# Editing a nanobody against ApaG

The surface of ApaG that this nanobody covers is made mostly of β-strands, with loops along its edges. It offers exposed aromatic and aliphatic side chains, stretches of accessible backbone and a scattering of charges. The target comes from a Myxococcales bacterium, and the sequence here may be one domain of the full protein.

Target: MSRRQHGILVTARAQYIPEQSDPAQHRWFFAYRVRILNQGHFPAKVLRRHWVISNGRGEVEEIEGEGVIGATPWLPPTAAFEYTSFCPLPTPNGMMRGGLSLVRDDGQEFQVEIPAFELVSSEELLQ

Starting nanobody: EVQLVESGGGLVQAGGSLRLSCAASGRTKRAYAMGWFRQAPGKERTFVARIDLIFGDTYYADSVKGRFTISRDNAKNTVYLQMNSLKPEDTAIYYCAAAEPRSEGRYTYYWGQGTQVTVSS

Predicted starting complex, target first:
């Protein structure tokens, strides 16, 4: 069940990109698409993102950064922002989860979770 | 690594147009996105536009939607920003940027030197 938090719905999914991958060199390349929909009654601006990324060996990386893809989108009610970004892994599978920091017009900051989603290569699925 | 050189800036009257170019060299095949940022005097650098180099998706700041178009040359290594209906508020130094994924979600950003755009009323 996806969770709407503070009127913001976030969904994410990944896609394996074989053309950018090189399994012989232990490189599996994924695209992930994030959609941020403001279902609330007040505008909000995306300020920062936080990712927790695990690979098939259980190794974990945490990433924080300003904006999403360099942008800090402003989302009035009913607006959505959708973007694609990329994640190379040293294993054919892994997982991402995270959160966004947003701010309202009155300066109140709040956090929204990004539900975990799997990074799975087609080579993994076809064995 | 990736080196970026902007061109096409200059002085233009309000309502006019300019086309910025960003030539990339070096290890350009590792960059998966390119874009433009701008910095007005006394302000922080802000996002203008981005193009994803794998899928070609484009993204714009709200202040430039409908007026600016980001595109790339099919021969690659060059990204353009077509700026139409320019306003004095668009006056800034425009910086080209490229994003290179490093490992597990980490990115390195490369920046150009910037090109001045001045829009007079």
């Amino acid at each position: 069940m996806s969770r709407r938090q503070h009127g913001i719905l976030v969904t994410a999914r990944a896609q394996y990109i074989p053309e950018q991958s090189d399994p012989a060199q232990h490189r599996w390349f994924f695209a992930y698409r994030v959609r941020i929909l403001n279902q609330g009654h007040f505008p909000a601006k995306v300020l920062r993102r936080h990712w927790v990324i695990s690979n098939g060996r259980g190794e974990v990386e945490e990433i924080e950064g300003e904006g999403v893809i360099g942008a800090t989108p402003w989302l009035p009610p009913t607006a959505a922002f959708e973007y694609t970004s990329f994640c190379p892994l040293p294993t054919p599978n892994g997982m991402m989860r995270g959160g966004l920091s947003l701010v309202r017009d009155d300066g109140q900051e709040f956090q929204v979770e990004i539900p975990a989603f799997e990074l799975v290569s087609s080579e993994e699925l076809l064995q | 690594e990736v080196q970026l050189v902007e061109s096409g800036g200059g002085l233009v009257q309000a309502g006019g147009s300019l086309r910025l170019s960003c030539a990339a060299s070096g290890r350009t095949k590792r960059a998966y996105a390119m874009g433009w940022f701008r910095q007005a005097p006394g302000k922080e650098r802000t996002f203008v536009a981005r193009i994803d180099l794998i899928f070609g998706d484009t993204y714009y700041a709200d202040s430039v939607k409908g007026r600016f178009t980001i595109s790339r040359d099919n021969a690659k290594n060059t990204v353009y920003l077509q700026m139409n209906s320019l306003k004095p508020e668009d006056t800034a130094i425009y910086y080209c940027a490229a994003a290179e994924p490093r490992s597990e979600g980490r990115y390195t950003y490369y920046w150009g030197q910037g090109t001045q755009v001045t829009v007079s009323s």

Residues are numbered sequentially along each chain, without an antibody numbering scheme. All structures here are computed, and each edit's effect is inferred from the predicted interface rather than measured.

The starting model has the binder's CDR1 and CDR2 loops around target F29, T84 and F86, while CDR3 reaches toward target E61 and P88. Each round edits the best design so far, called the template.

## Round 1: I54R

I54R is expected to weaken binding greatly. In the template, CDR2 residue I54 rests against target Q20, F29 and F86. With arginine there, the binder has no reliable placement. A long, charged side chain probably suits those two aromatic rings poorly, and the edit is dropped.

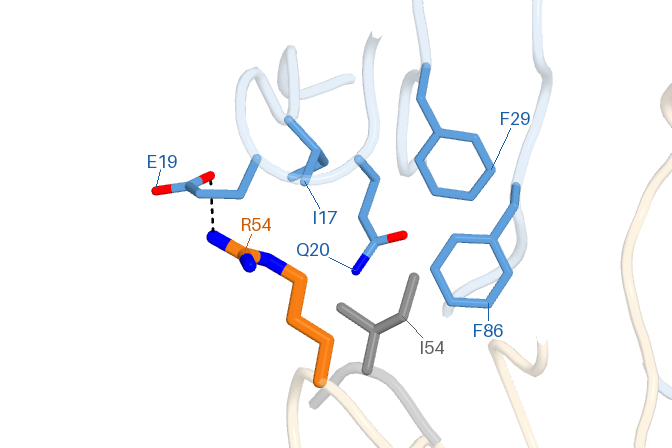
I54R beside target Q20, F29 and F86, with the old side chain in gray, the new one in orange and target residues in blue. These views use one predicted model apiece and draw its polar contacts as dashes; only those that persist from model to model count as bonds in the text.

## Round 2: I54G/G105R

I54G/G105R likely disfavors complex formation strongly. Glycine removes the side chain that meets target F29 and F86, while arginine adds bulk where CDR3 only grazes target I53, I63 and F86 through P88. No convincing complex emerges. Either edit could be responsible, and neither is kept.

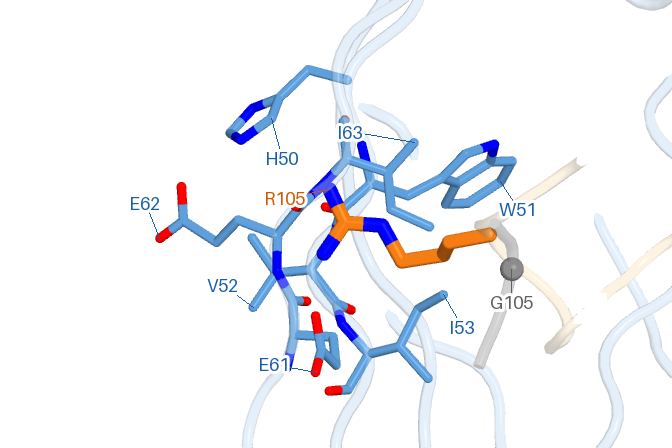
G105R near target W51, I53, E61 and I63, with the variant laid onto the template's pose.

## Round 3: D52P/Y109H

The interface after D52P/Y109H is plausibly much less stable, with no dependable predicted arrangement. Binder D52 only brushes target T84, and binder Y109 has no lasting contact, so the contacts do not explain this. Proline might distort CDR2, but its effect is not isolated. The template stands.

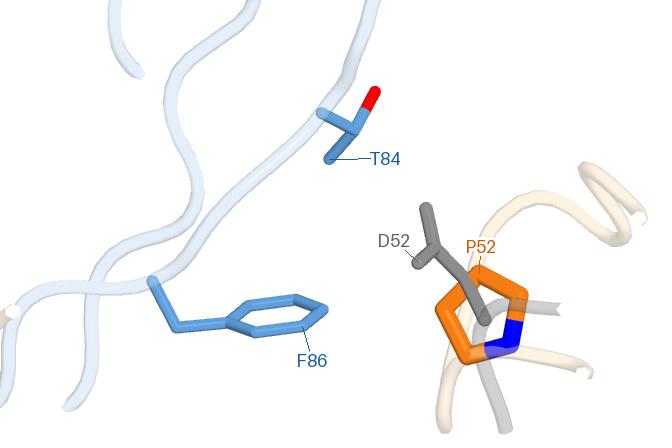
D52P next to target T84 and F86.

## Round 4: I54V

With I54V, the binder is predicted to grip the target far worse. Valine is still branched and hydrophobic, only one carbon smaller, yet the binder's position becomes uncertain. Together with I54R, this suggests that target Q20, F29 and F86 need isoleucine's reach as well as its nonpolar character. I54 stays.

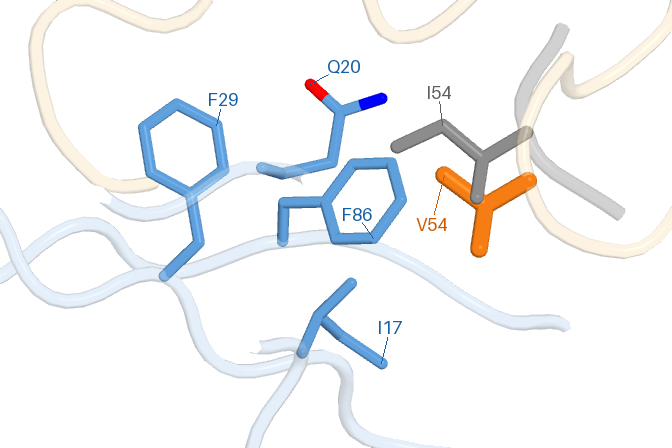
I54V among target I17, Q20, F29 and F86.

## Round 5: D52W

D52W is expected to weaken binding sharply. The aspartate's light touch on target T84 gives little warning, but the variant finds no clear docking position and is discarded. Tryptophan may be too large for the space, or aspartate may help shape CDR2.

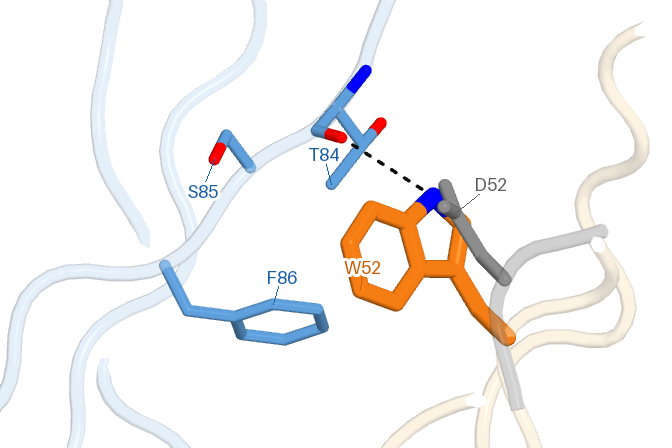
D52W beside target T84, S85 and F86.

## Round 6: Y59R/R106Y

Y59R/R106Y likely disfavors complex formation by a wide margin. Binder Y59 lies against target I69, F81 and Y83 and hydrogen-bonds to the T84 backbone. Binder R106 touches target I63, forms a salt bridge with E61 and bonds to the E62 backbone. Replacing both leaves no trustworthy model and no way to divide the blame. The template is unchanged.

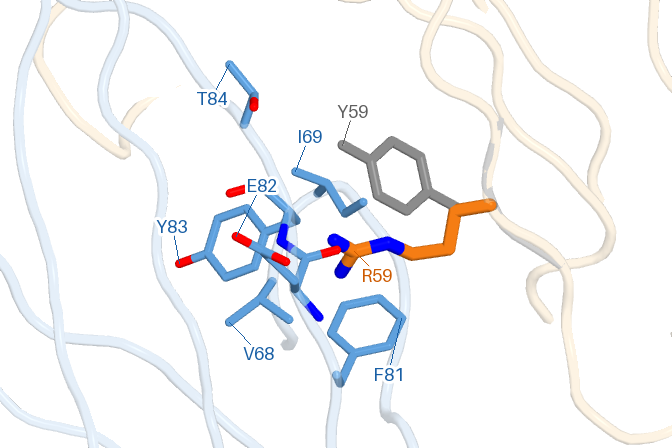
Y59R near target I69, F81, Y83 and T84, with the variant laid onto the template's pose.

## Round 7: E104Q

The predicted interface after E104Q is plausibly more stable. CDR3 residue E104 fits against target I53, L89 and P90, but holds its negative charge close to target E59 and E61. Glutamine keeps that packing, the hydrogen bond to target N55 and the backbone bond to P88, and adds bonds to the backbone of target I53 and E59.

The gain probably comes from removing repulsion and supplying an amide, which can donate hydrogen bonds where a carboxylate cannot. Although binder R106 loses its bond to the target E62 backbone, E104Q joins the template.

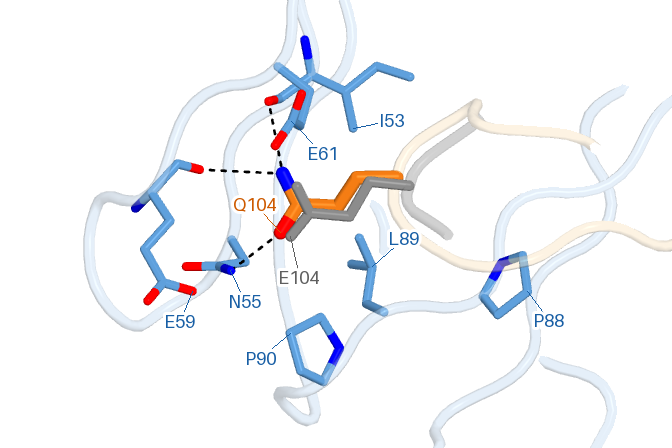
E104Q surrounded by target I53, N55, E59, E61 and P88 through P90.

## Round 8: K29S

With K29S, the binder is predicted to grip the target about the same. Neither lysine nor serine makes a steady contact from this CDR1 position, which fits the neutral result. The template keeps K29.

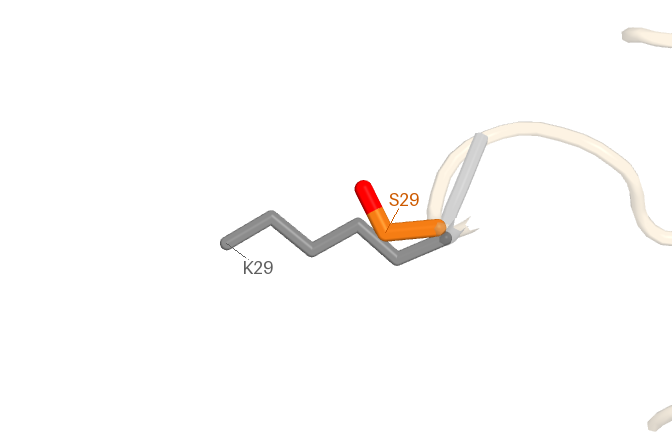
K29S, with no target residue close enough to be drawn.

## Round 9: A31L/R106E

A31L/R106E is expected to weaken binding. Binder position 31 has no steady contact before or after. At 106, arginine's salt bridge to target E61 and packing against I63 give way to a glutamate pressed against E61. Repulsion is a reasonable suspect in this pose, though A31L could contribute indirectly. The pair is set aside.

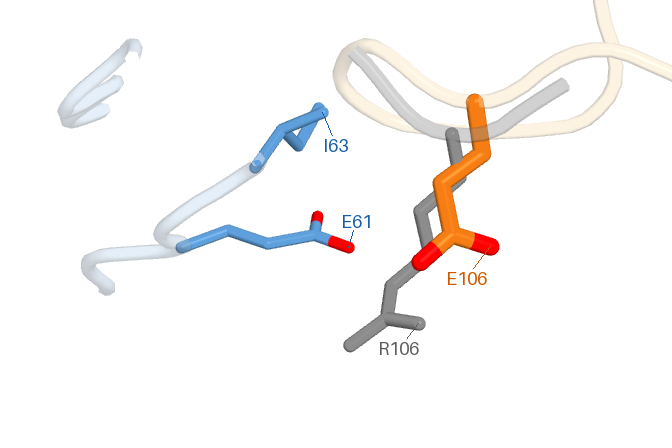
R106E beside target E61 and I63.

## Round 10: S103R/R106E

S103R/R106E likely favors complex formation. Binder S103 only skims target P88 and P90, whereas R103 forms a salt bridge with target E59, despite lying near the positive R57. This time binder E106 has different partners: it forms a salt bridge with target R49, hydrogen-bonds to target Y32 and W51, and nestles against R49, W51 and I63.

Other contacts shift too. The backbone bond to target P88 passes from binder Q104 to G105, binder F37 meets target G70, and binder Y109 bonds to the target I69 backbone. Binder D57 loses its salt bridge to target R33.

R106E thus appears in both a losing and a winning pair. Its value may depend on how CDR3 settles, but neither edit is tested alone. Both enter the template alongside E104Q.

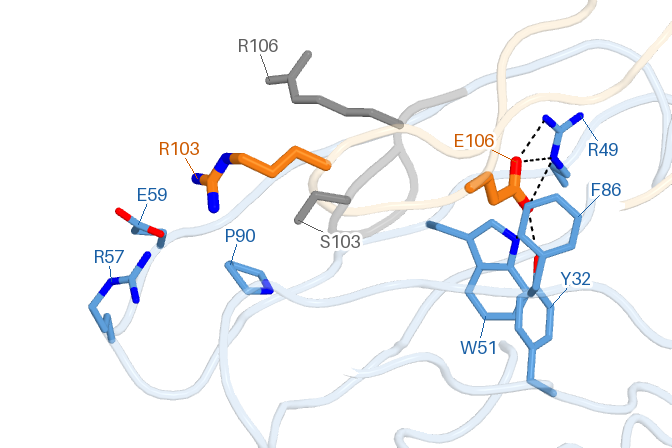
S103R/R106E with target Y32, R49, W51, R57 and E59, with the old binder laid onto the new pose.

## Round 11: R50N

After R50N, the interface is predicted to be far less stable. Binder R50 leans on target I69 and, in the current template, hydrogen-bonds to S85. Asparagine is polar but probably too short to do both jobs. The variant has no well-defined binding mode, so R50 remains.

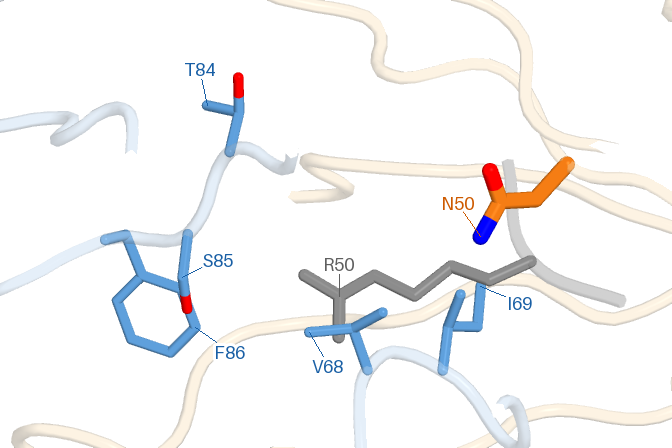
R50N near target I69, T84 and S85.

## Round 12: F55W/G105R

With F55W/G105R, the modelled grip is much worse, and the binder cannot be placed reliably. Binder F55 sits against target I17, A31 and T84, where tryptophan may be too bulky. Arginine might also disturb the backbone bond between binder G105 and target P88. G105R again comes with another edit, so its own cost is unknown. Neither is carried forward.

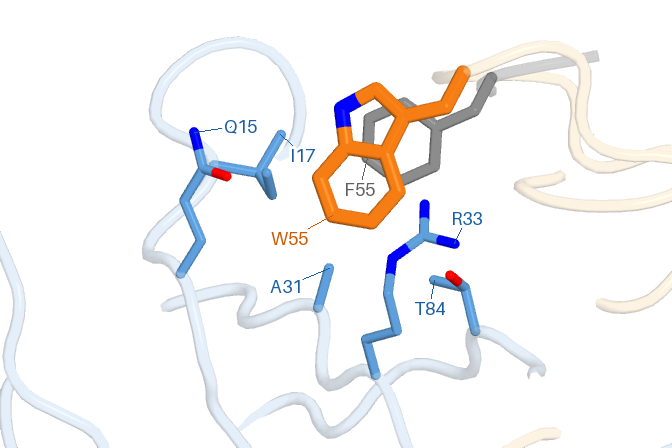
F55W beside target I17, A31, R33 and T84.

## Round 13: Q104E/G105S

Q104E/G105S is expected to weaken binding greatly. Glutamate at 104 touches target I53 and C87 but lacks glutamine's hydrogen bonds to I53, N55 and E59. Serine at 105 bonds to target Y32, and its backbone pairs with target F86 instead of P88.

Binder Y32 and P101 gain contacts with target Q20 and F29, respectively, while binder E106 loses its bond to target Y32 and its packing against R49. CDR3 seems to have slipped into a poorer fit despite the new contacts. Round 7 makes the restored charge a suspect, but serine may share the cost. Both edits are dropped.

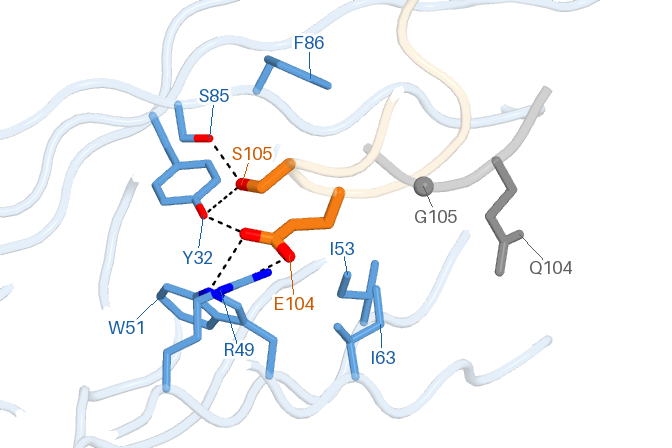
Q104E/G105S near target Y32, R49, I53 and F86, with the old binder laid onto the new pose.

## Round 14: E106F

E106F likely disfavors complex formation. Phenylalanine cannot reproduce glutamate's salt bridge to target R49 or its hydrogen bonds to target Y32 and W51, and it lies against E61 instead. The bonds from binder G105 and Y109 to the target backbone also disappear. Binder D57 regains target R33 and binder Y107 bonds to target R49, but apparently these do not compensate. E106 stays.

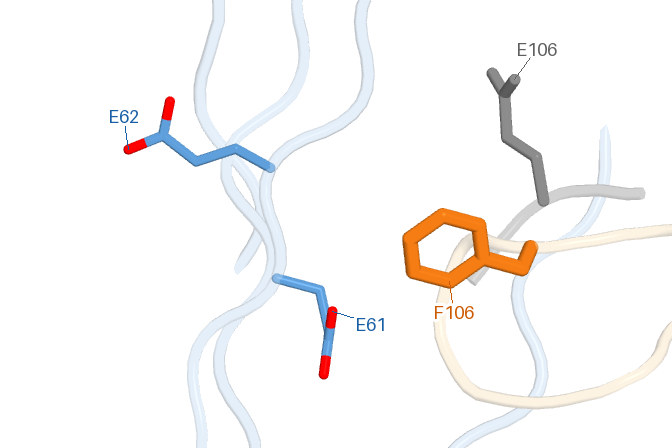
E106F beside target E61 and E62, with the old binder laid onto the new pose.

## Round 15: Y32H/R50F

The interface after Y32H/R50F is plausibly much less stable, and the prediction settles on no clear complex. Histidine offers target F29 and F86 a smaller, more polar ring than binder Y32 does. Phenylalanine lacks the donors with which binder R50 can bond to target S85. Either change could matter, and the template holds.

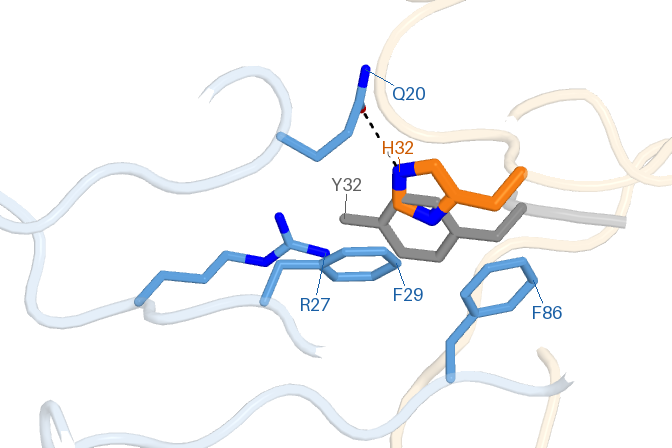
Binder edit Y32H near target Q20, R27, F29 and F86.

## Round 16: R50Y/E106Y

With R50Y/E106Y, the binder is predicted to grip the target far worse. Binder Y50 still touches target I69 but loses the bond to S85. Binder Y106 gives up target Y32, R49 and W51, bonding to E61 and resting against E61 and I63. Binder I54 also loses target F29, and the backbone bond to target P88 returns from G105 to Q104. Both edits trade away polar contacts, though their separate costs are unknown. Neither is kept.

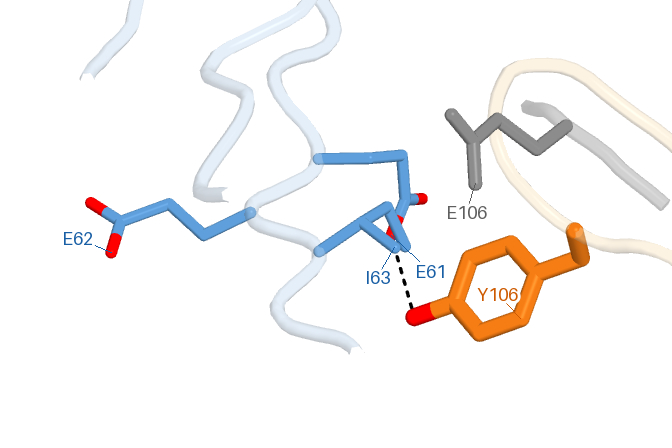
E106Y with target E61, E62 and I63, with the old binder laid onto the new pose.

## Round 17: R102V

R102V is expected to weaken binding severely. In the template, binder R102 forms a salt bridge with target E61, whereas valine makes no lasting contact. The losses spread along CDR3: Q104 no longer packs against target N55, G105 loses its bond to target P88, and E106 its bond to target Y32. The arginine may therefore help anchor the whole loop, and it is retained.

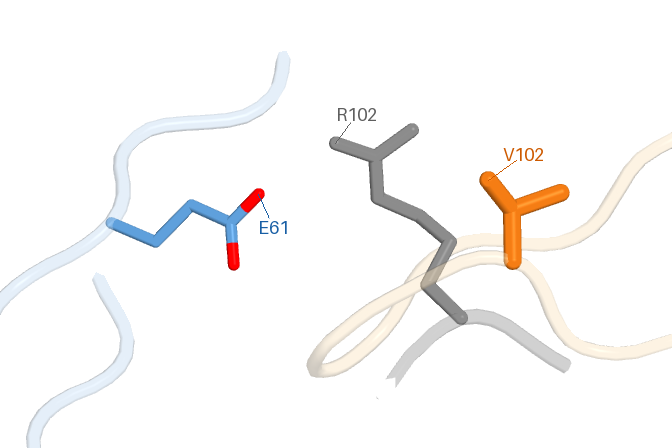
R102V beside target E61.

## Round 18: Y59F

Y59F likely disfavors complex formation strongly. Phenylalanine retains the ring that meets target I69 and Y83 and lacks only the hydroxyl, yet the binder loses any reliable placement. That points to the hydrogen bond with the target T84 backbone as an important anchor, consistent with round 6. The template keeps Y59.

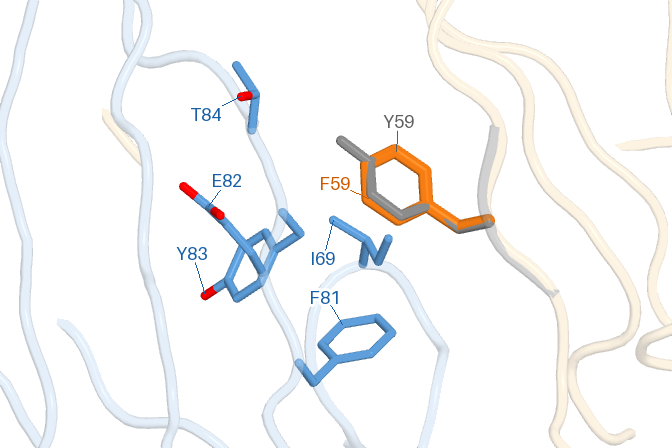
Y59F near target I69, Y83 and T84, with the variant laid onto the template's pose.

## The design with S103R/E104Q/R106E

The best design overall is the one from round 10, with all three of its edits in CDR3. Its interface is modelled with confidence, and it is predicted to bind far better than the starting nanobody.

Final sequence: EVQLVESGGGLVQAGGSLRLSCAASGRTKRAYAMGWFRQAPGKERTFVARIDLIFGDTYYADSVKGRFTISRDNAKNTVYLQMNSLKPEDTAIYYCAAAEPRRQGEYTYYWGQGTQVTVSS

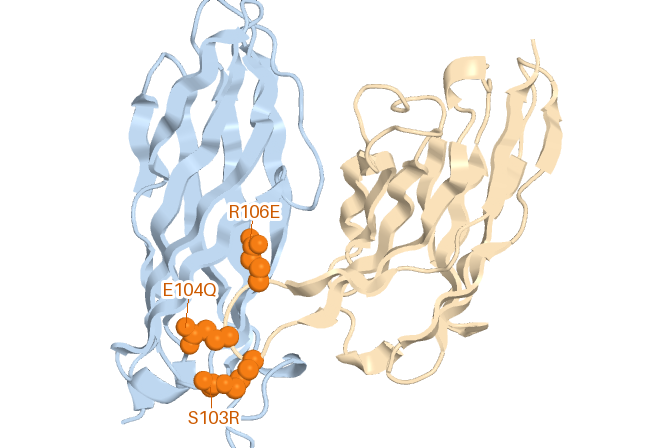
The whole complex, with the target in pale blue, the binder in pale orange and the S103R/E104Q/R106E side chains as orange spheres.

## What ApaG wants from a binder

The predictions favor closely fitted nonpolar side chains over target I17, F29, A31 and F86, supplied by binder Y32, I54 and F55. The evidence is clearest for I54, where even valine falls short. Around target I69, they favor residues that both pack and hydrogen-bond: arginine at 50, reaching target S85, and tyrosine at 59, reaching the target T84 backbone. Framework residues F37 and F47 cover target G70, though neither is tested.

In CDR3, the predictions favor matched polar chemistry. Arginines at 102 and 103 meet target E61 and E59, neutral glutamine at 104 bonds to target N55 and nearby backbone, and glycine at 105 pairs with the target P88 backbone. In the company of R103, glutamate at 106 engages target Y32, R49 and W51.

The predictions argue against placing an acid beside target E59 and E61, putting an aromatic ring at 106, or removing the arginine at 102 or the hydroxyl at 59. They also favor leaving D52 and G105 alone: every variant that changes either fares far worse, although G105 is only ever edited as part of a pair.